Designing a nanobody against a Stenotrophomonas carrier domain-containing protein

The target was a carrier domain-containing protein from Stenotrophomonas.

Target sequence: MNTELNLQDLRRLTAAHLGRPLEEIGSQQRLVEDLEIDSLEMHALLIQIEEAGGTLPDAEALRDVVTLADLYRAMVGPDAPPWSA

Starting nanobody, numbered sequentially like the target: DVQLVESGGGSVQAGGSLRLSCAASGKTDGIYLMGWFRQAPGKEREGVAAGWTSDGRTYYADSVKGRFTVSLDNAENTVYLQMNSLKPEDTALYYCAAEVEEITSYGRIEEVQYWGQGTQVTVSS

Computed backbone of the complex, before any changes:
Amino acid sequence: MNTELNLQDLRRLTAAHLGRPLEEIGSQQRLVEDLEIDSLEMHALLIQIEEAGGTLPDAEALRDVVTLADLYRAMVGPDAPPWSA
Amino acid sequence: DVQLVESGGGSVQAGGSLRLSCAASGKTDGIYLMGWFRQAPGKEREGVAAGWTSDGRTYYADSVKGRFTVSLDNAENTVYLQMNSLKPEDTALYYCAAEVEEITSYGRIEEVQYWGQGTQVTVSS
């Protein structure tokens, strides 16, 4: 059974965290400028991700994260299969 | 909608090389991942290699690491698979796939996967 959190799972979790419809949350939207997630909200989101079974990137990896897709790639590392299914 | 067209398949002897191409057309703006799967007769389809469109990060299955190279041309919405040091075990139907977040006329975002028809690769000993 595959229980790893994929990119589309991250979209779903983020939508739930923000209380917004999934269809309004794009993985290529910028976390701060488009989704309006400030540093405190980012911390809260990361906690939700970890509670959902995701592996959090370290603080240095987070510095270059601009979009939700960037966050996902920082989370999974180069050897994880990237497929949504 | 997105259409994917593969080319480059064929027959080679073991140790040979082939280069697959897959061009995407249509509403391609939302493609975030392009890559390759393969399926040999009697086996499950397996992921081979993929690339992220935003930063070019790549993934390879263990069975092809060091022999296959995936690359993307974002300007042409085309993914390539350079297959070197081919083995009979690489014989399969190779499919191009794209994962897409499509924007509807209302500005809503939907996740969709698209697949090509497949191109045959046959490696003889």

Every structure and outcome here was computed, and none was confirmed by experiment.

The first mutant carried Y59L in the binder's CDR2, where the tyrosine lay against target D79, A80, P81 and P82. With leucine in place, the target was predicted to be engaged about as well as by the starting nanobody, which remained the working design. Leucine only grazed target A80, P81 and W83, and the pose shifted. New contacts, including binder A97 with target W83, may have offset the losses.

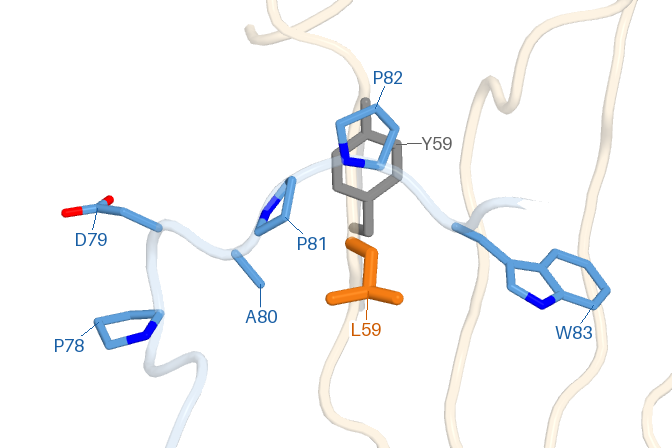
Y59L beside target D79 to W83, with the old side chain gray, the new one orange and target residues blue. In every panel, a dashed line is a polar contact in that particular model; only those that persist from model to model count as bonds in the text.

Y32D replaced a CDR1 tyrosine that rested on target L7 and hydrogen-bonded to Q8 and S84. With this swap, the nanobody was expected to bind worse. No reliable pose emerged, but a short, charged aspartate seems a poor substitute for a ring covering a leucine.

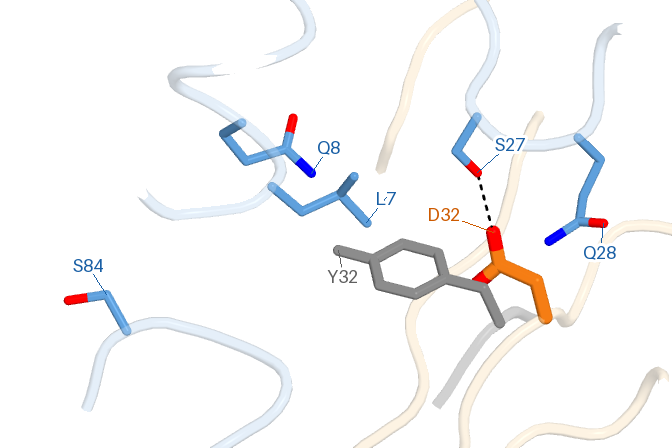
Y32D with target L7, Q8 and S84.

E111F changed a CDR3 glutamate that touched target Q8 and formed a salt bridge with R12. If tested, it was expected to come out roughly level with the working design, and it was not kept. Phenylalanine settled against target L7 and Q8, while hydrogen bonds to Q8 and R11 disappeared elsewhere, suggesting an even trade of polar contacts for packing.

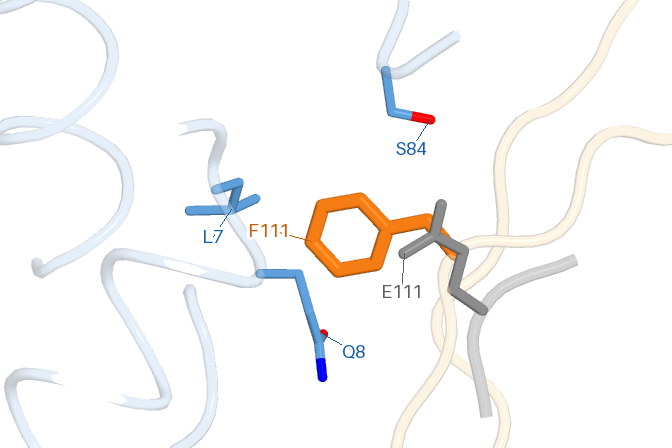
E111F near target L7 and Q8, with the old binder laid onto the new pose.

The next mutant combined Y32L, Y59L and G107S, replacing the tyrosines on target L7 and D79 to P82, plus a CDR3 glycine that brushed target E23. Modelled engagement was poorer than for the working design, with no dependable pose. Since Y59L alone was tolerated, suspicion fell on the other swaps or the combination.

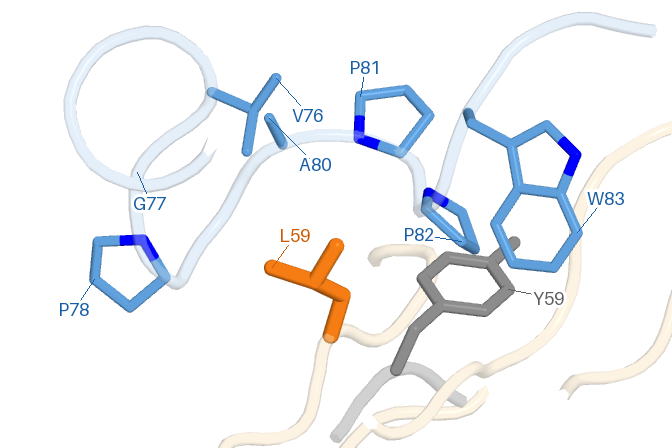
Y59L, one of the combined swaps, near target A80, P81 and P82.

S54Q lengthened a CDR2 residue that hydrogen-bonded to target R73. The nanobody was predicted to bind about equally well, and serine stayed. Glutamine only skimmed target Q28 and R73, so that hydrogen bond was probably dispensable.

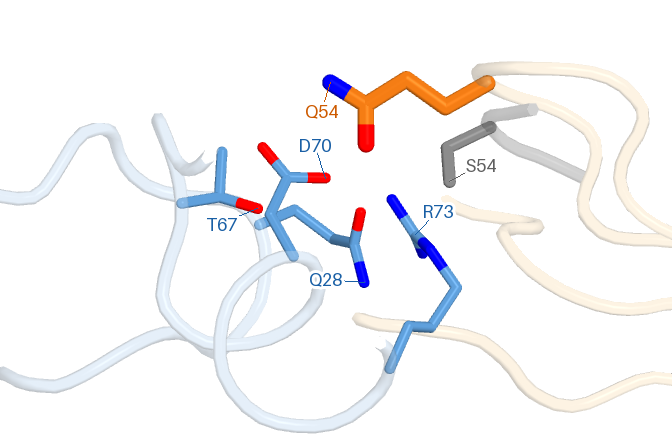
S54Q with target Q28 and R73.

I109W enlarged a CDR3 residue that sat against target G26 and used its backbone to hydrogen-bond with target R11 and the backbone of E23. The prediction put this mutant behind the working design. Its placement was uncertain, but tryptophan may be too bulky where the two backbones approach so closely.

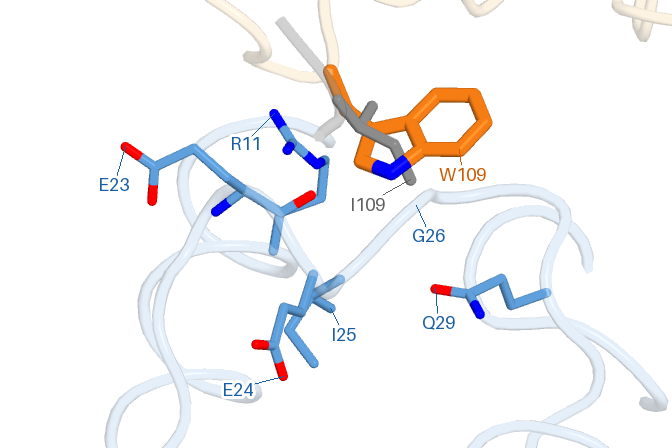
I109W with target R11, E23 and G26.

G35K, Y59K and R108S came together. Binder G35 in CDR1 had no consistent contact, Y59 covered target D79 to P82, and R108 in CDR3 leaned on target E23. With these swaps, the target was predicted to be engaged less well. There was no trustworthy pose and no way to single out a swap, though placing lysines near nonpolar surface could be costly.

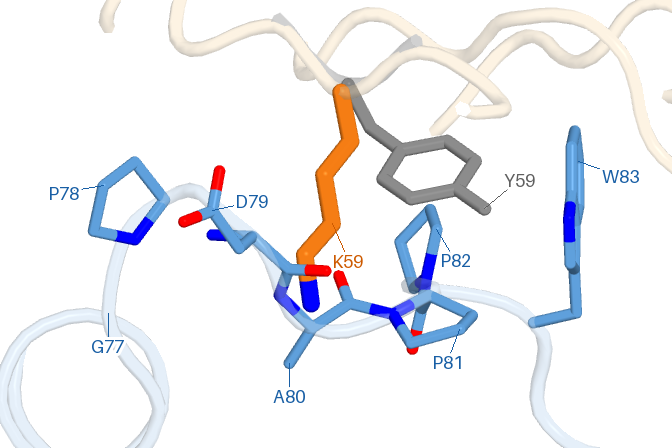
Y59K near target D79 to W83, with the mutant laid onto the earlier design's pose.

G35L changed only that CDR1 glycine, which had no lasting hold on the target. The nanobody was predicted to bind better, and this became the working design. Leucine reached target W83, plausibly filling empty space beside the ring. Elsewhere, binder E101 gained contacts with target Q28 and binder R108 formed a salt bridge with target E23. Binder L33 and E99 stopped packing against W83, and binder K65 lost its salt bridge to target D79.

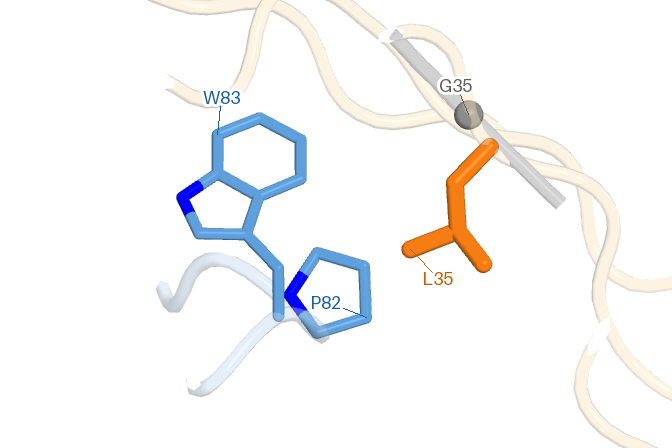
G35L with target P82 and W83.

L35Y put an aromatic ring in place of the leucine touching target W83. It was expected to trail the working design. Tyrosine still met W83, so the contacts did not explain the drop; its size or hydroxyl may have suited the space less well.

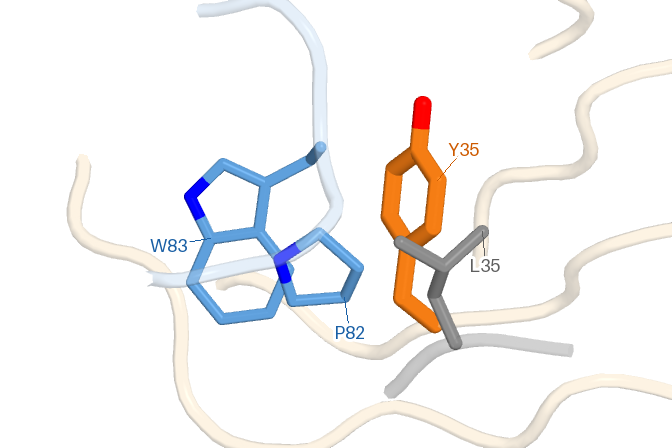
L35Y with target P82 and W83.

Y59D replaced the CDR2 ring lying along target D79 to P82. With aspartate there, computed engagement was weaker than for the working design. It reached only target P81 and P82. A negative charge near target D79, on a proline-rich surface, could explain why aspartate cost something where leucine had not.

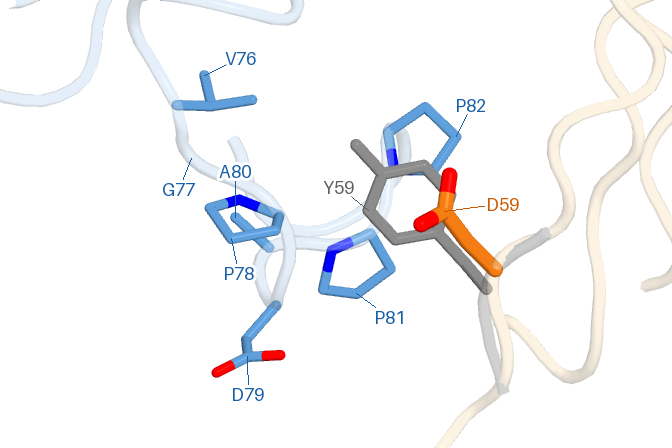
Y59D with target D79, A80, P81 and P82.

I109Y changed the CDR3 isoleucine, which now touched target G26 and Q29 and kept its backbone bond to E23. The nanobody was predicted to bind far worse and could not be placed with confidence. Together with the tryptophan result, this suggested that large aromatics fit poorly here.

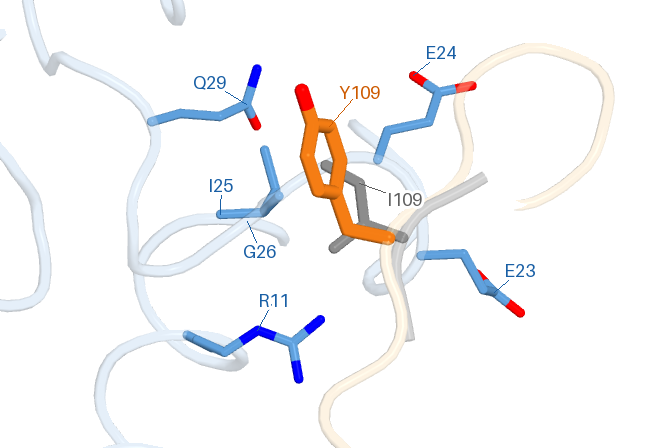
I109Y with target E23, G26 and Q29.

Y32R replaced the CDR1 tyrosine, now nestled against target L7 and Q28. If tested, it was expected to fall far behind the working design. No clear pose was found. Arginine fared badly as aspartate had, which pointed to the lost ring more than to the sign of the charge.

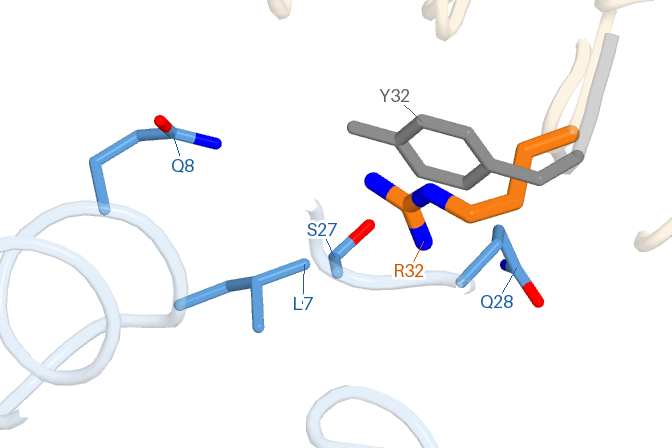
Y32R with target L7 and Q28.

D55S removed the CDR2 carboxylate that paired with target R73. With serine in place, the target was predicted to be engaged far less well, and the pose was unresolved. The salt bridge probably anchored this loop in a way that the hydrogen bond from neighbouring binder S54 did not.

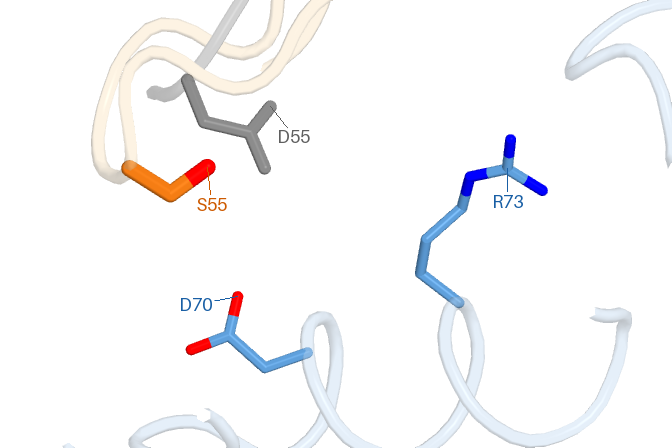
D55S with target D70 and R73.

Another mutant combined R57K, E101Q and R108L. In CDR2, R57 pressed against the like-charged target R73. In CDR3, E101 touched target G26 and Q28 and hydrogen-bonded to the backbone of S27 and Q28, while binder R108 formed a salt bridge with target E23. Predicted binding was far better, and all three swaps entered the working design.

Binder K57 only brushed target R73 and P78, perhaps easing repulsion. Binder Q101 kept the glutamate's contacts without its charge, which may suit an acidic target. Binder L108 still lay on target E23, with no salt bridge. None was tried alone, so the credit belonged to the set.

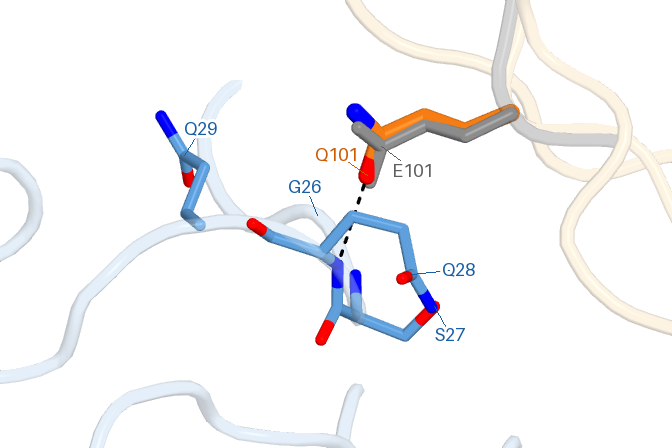
E101Q, one of the combined swaps, with target G26, S27 and Q28.

Y59E, L108V and E111Q were then made together. Binder Y59 covered target D79 to P82, and binder L108 touched target E23. Binder E111 by now hydrogen-bonded to target Q8 and S27 and formed a salt bridge with R11. The prediction placed this mutant far behind the working design, without a reliable pose. An acid at position 59 had hurt before, but losing the salt bridge or shortening the leucine may also have mattered.

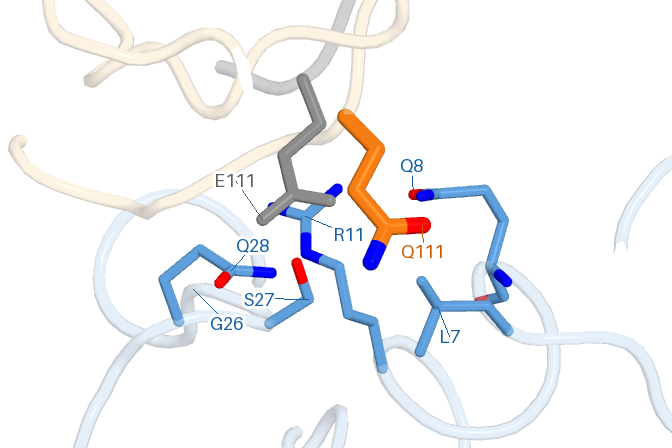
E111Q near target Q8, R11 and S27, with the mutant laid onto the earlier design's pose.

Y32N, A50I and K57D altered the tyrosine on target L7 and Q28, a CDR2 alanine against target P82 and W83, and the lysine grazing target R73 and P78. Modelled engagement was far weaker than for the working design, and no convincing pose appeared. Losing the ring fitted earlier results, though crowding from isoleucine or the charge reversal could have contributed.

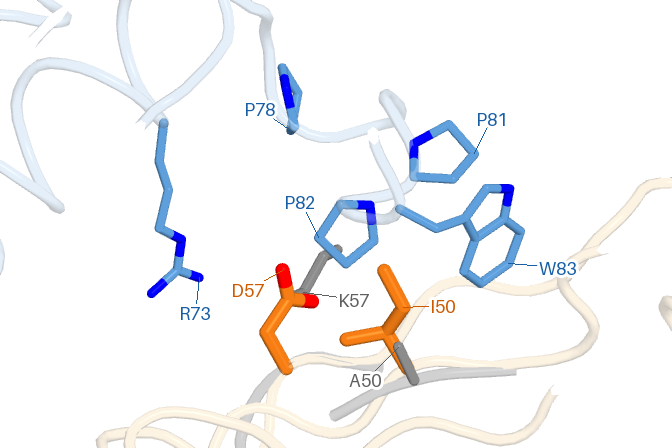
K57D and A50I near target R73, P82 and W83, with the mutant laid onto the earlier design's pose.

Y32V put a small nonpolar residue in place of the CDR1 ring on target L7 and Q28. The nanobody was expected to bind far worse. Valine kept the Q28 contact but no longer reached L7, suggesting that this position needed the tyrosine's reach and shape as well as nonpolar character.

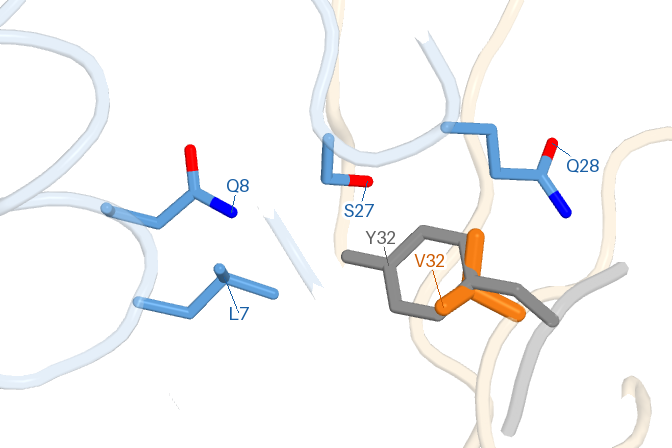
Y32V with target L7 and Q28.

E99M replaced a CDR3 glutamate that no longer had a steady partner on the target. If tested, it was expected to come out ahead, and it became the working design. Methionine only grazed target Q8 and A85, so contacts explained little. Removing an unpaired charge near the interface may have been the benefit.

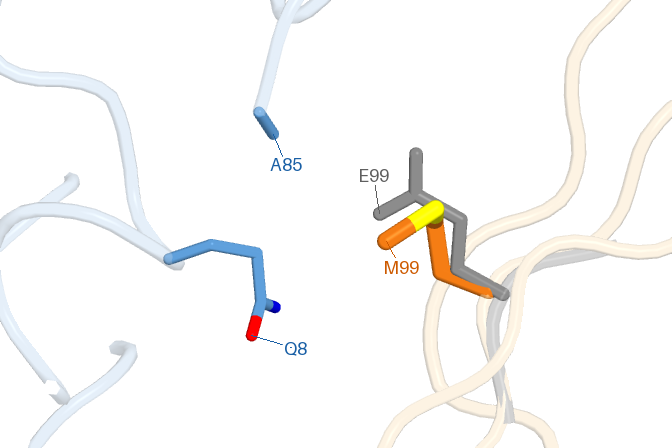
E99M with target Q8 and A85.

L33I, K57P and Q101D changed a CDR1 leucine on target P82, the lysine brushing target R73, and the glutamine holding target G26 to Q28. With these in place, the target was predicted to be engaged far less well. Isoleucine kept P82, proline made no steady contact, and aspartate retained only the bond to the backbone of target S27. Binder W52 traded target P82 for A69, binder D55 lost its salt bridge to target R73, and binder E111 lost its bond to target Q8. Proline may have distorted CDR2 and aspartate may have been too short, but their effects could not be separated.

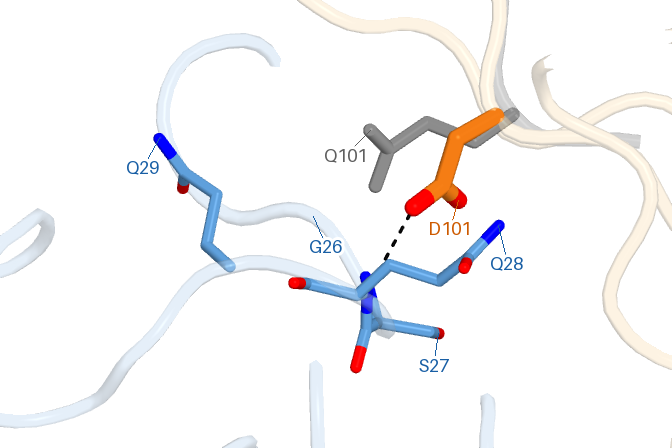
Q101D, one of the combined swaps, with target G26, S27 and Q28.

The best design carried G35L, R57K, E99M, E101Q and R108L. It was predicted to bind far better than the starting nanobody, with a confidently modelled interface.

Final sequence: DVQLVESGGGSVQAGGSLRLSCAASGKTDGIYLMLWFRQAPGKEREGVAAGWTSDGKTYYADSVKGRFTVSLDNAENTVYLQMNSLKPEDTALYYCAAMVQEITSYGLIEEVQYWGQGTQVTVSS

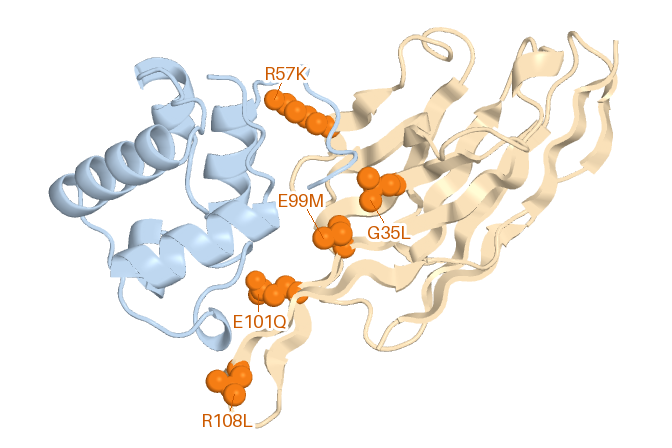
The final complex, with the target pale blue, the binder pale orange and side chains that differ from the start as orange spheres.

The predictions favor a binder that surrounds target P82 and W83 with nonpolar side chains: L33, L35, framework F37, A50 and W52, with leucine preferred to glycine or tyrosine at position 35. They also favor binder Y32 over target L7, binder D55 paired with target R73, and tyrosine at 59 along the target's prolines, where leucine was tolerated. In CDR3, they favor isoleucine at 109 beside target G26 and methionine over glutamate at 99. Binder Q101 against the backbone of target S27 and Q28 is favored as part of a set with K57 and L108.

Binder positions 54 and 111 each tolerated a swap in the starting design. The changes the predictions argue against are replacing the tyrosine at 32, removing the acid at 55, adding an acid at 59, and putting a large aromatic at 109.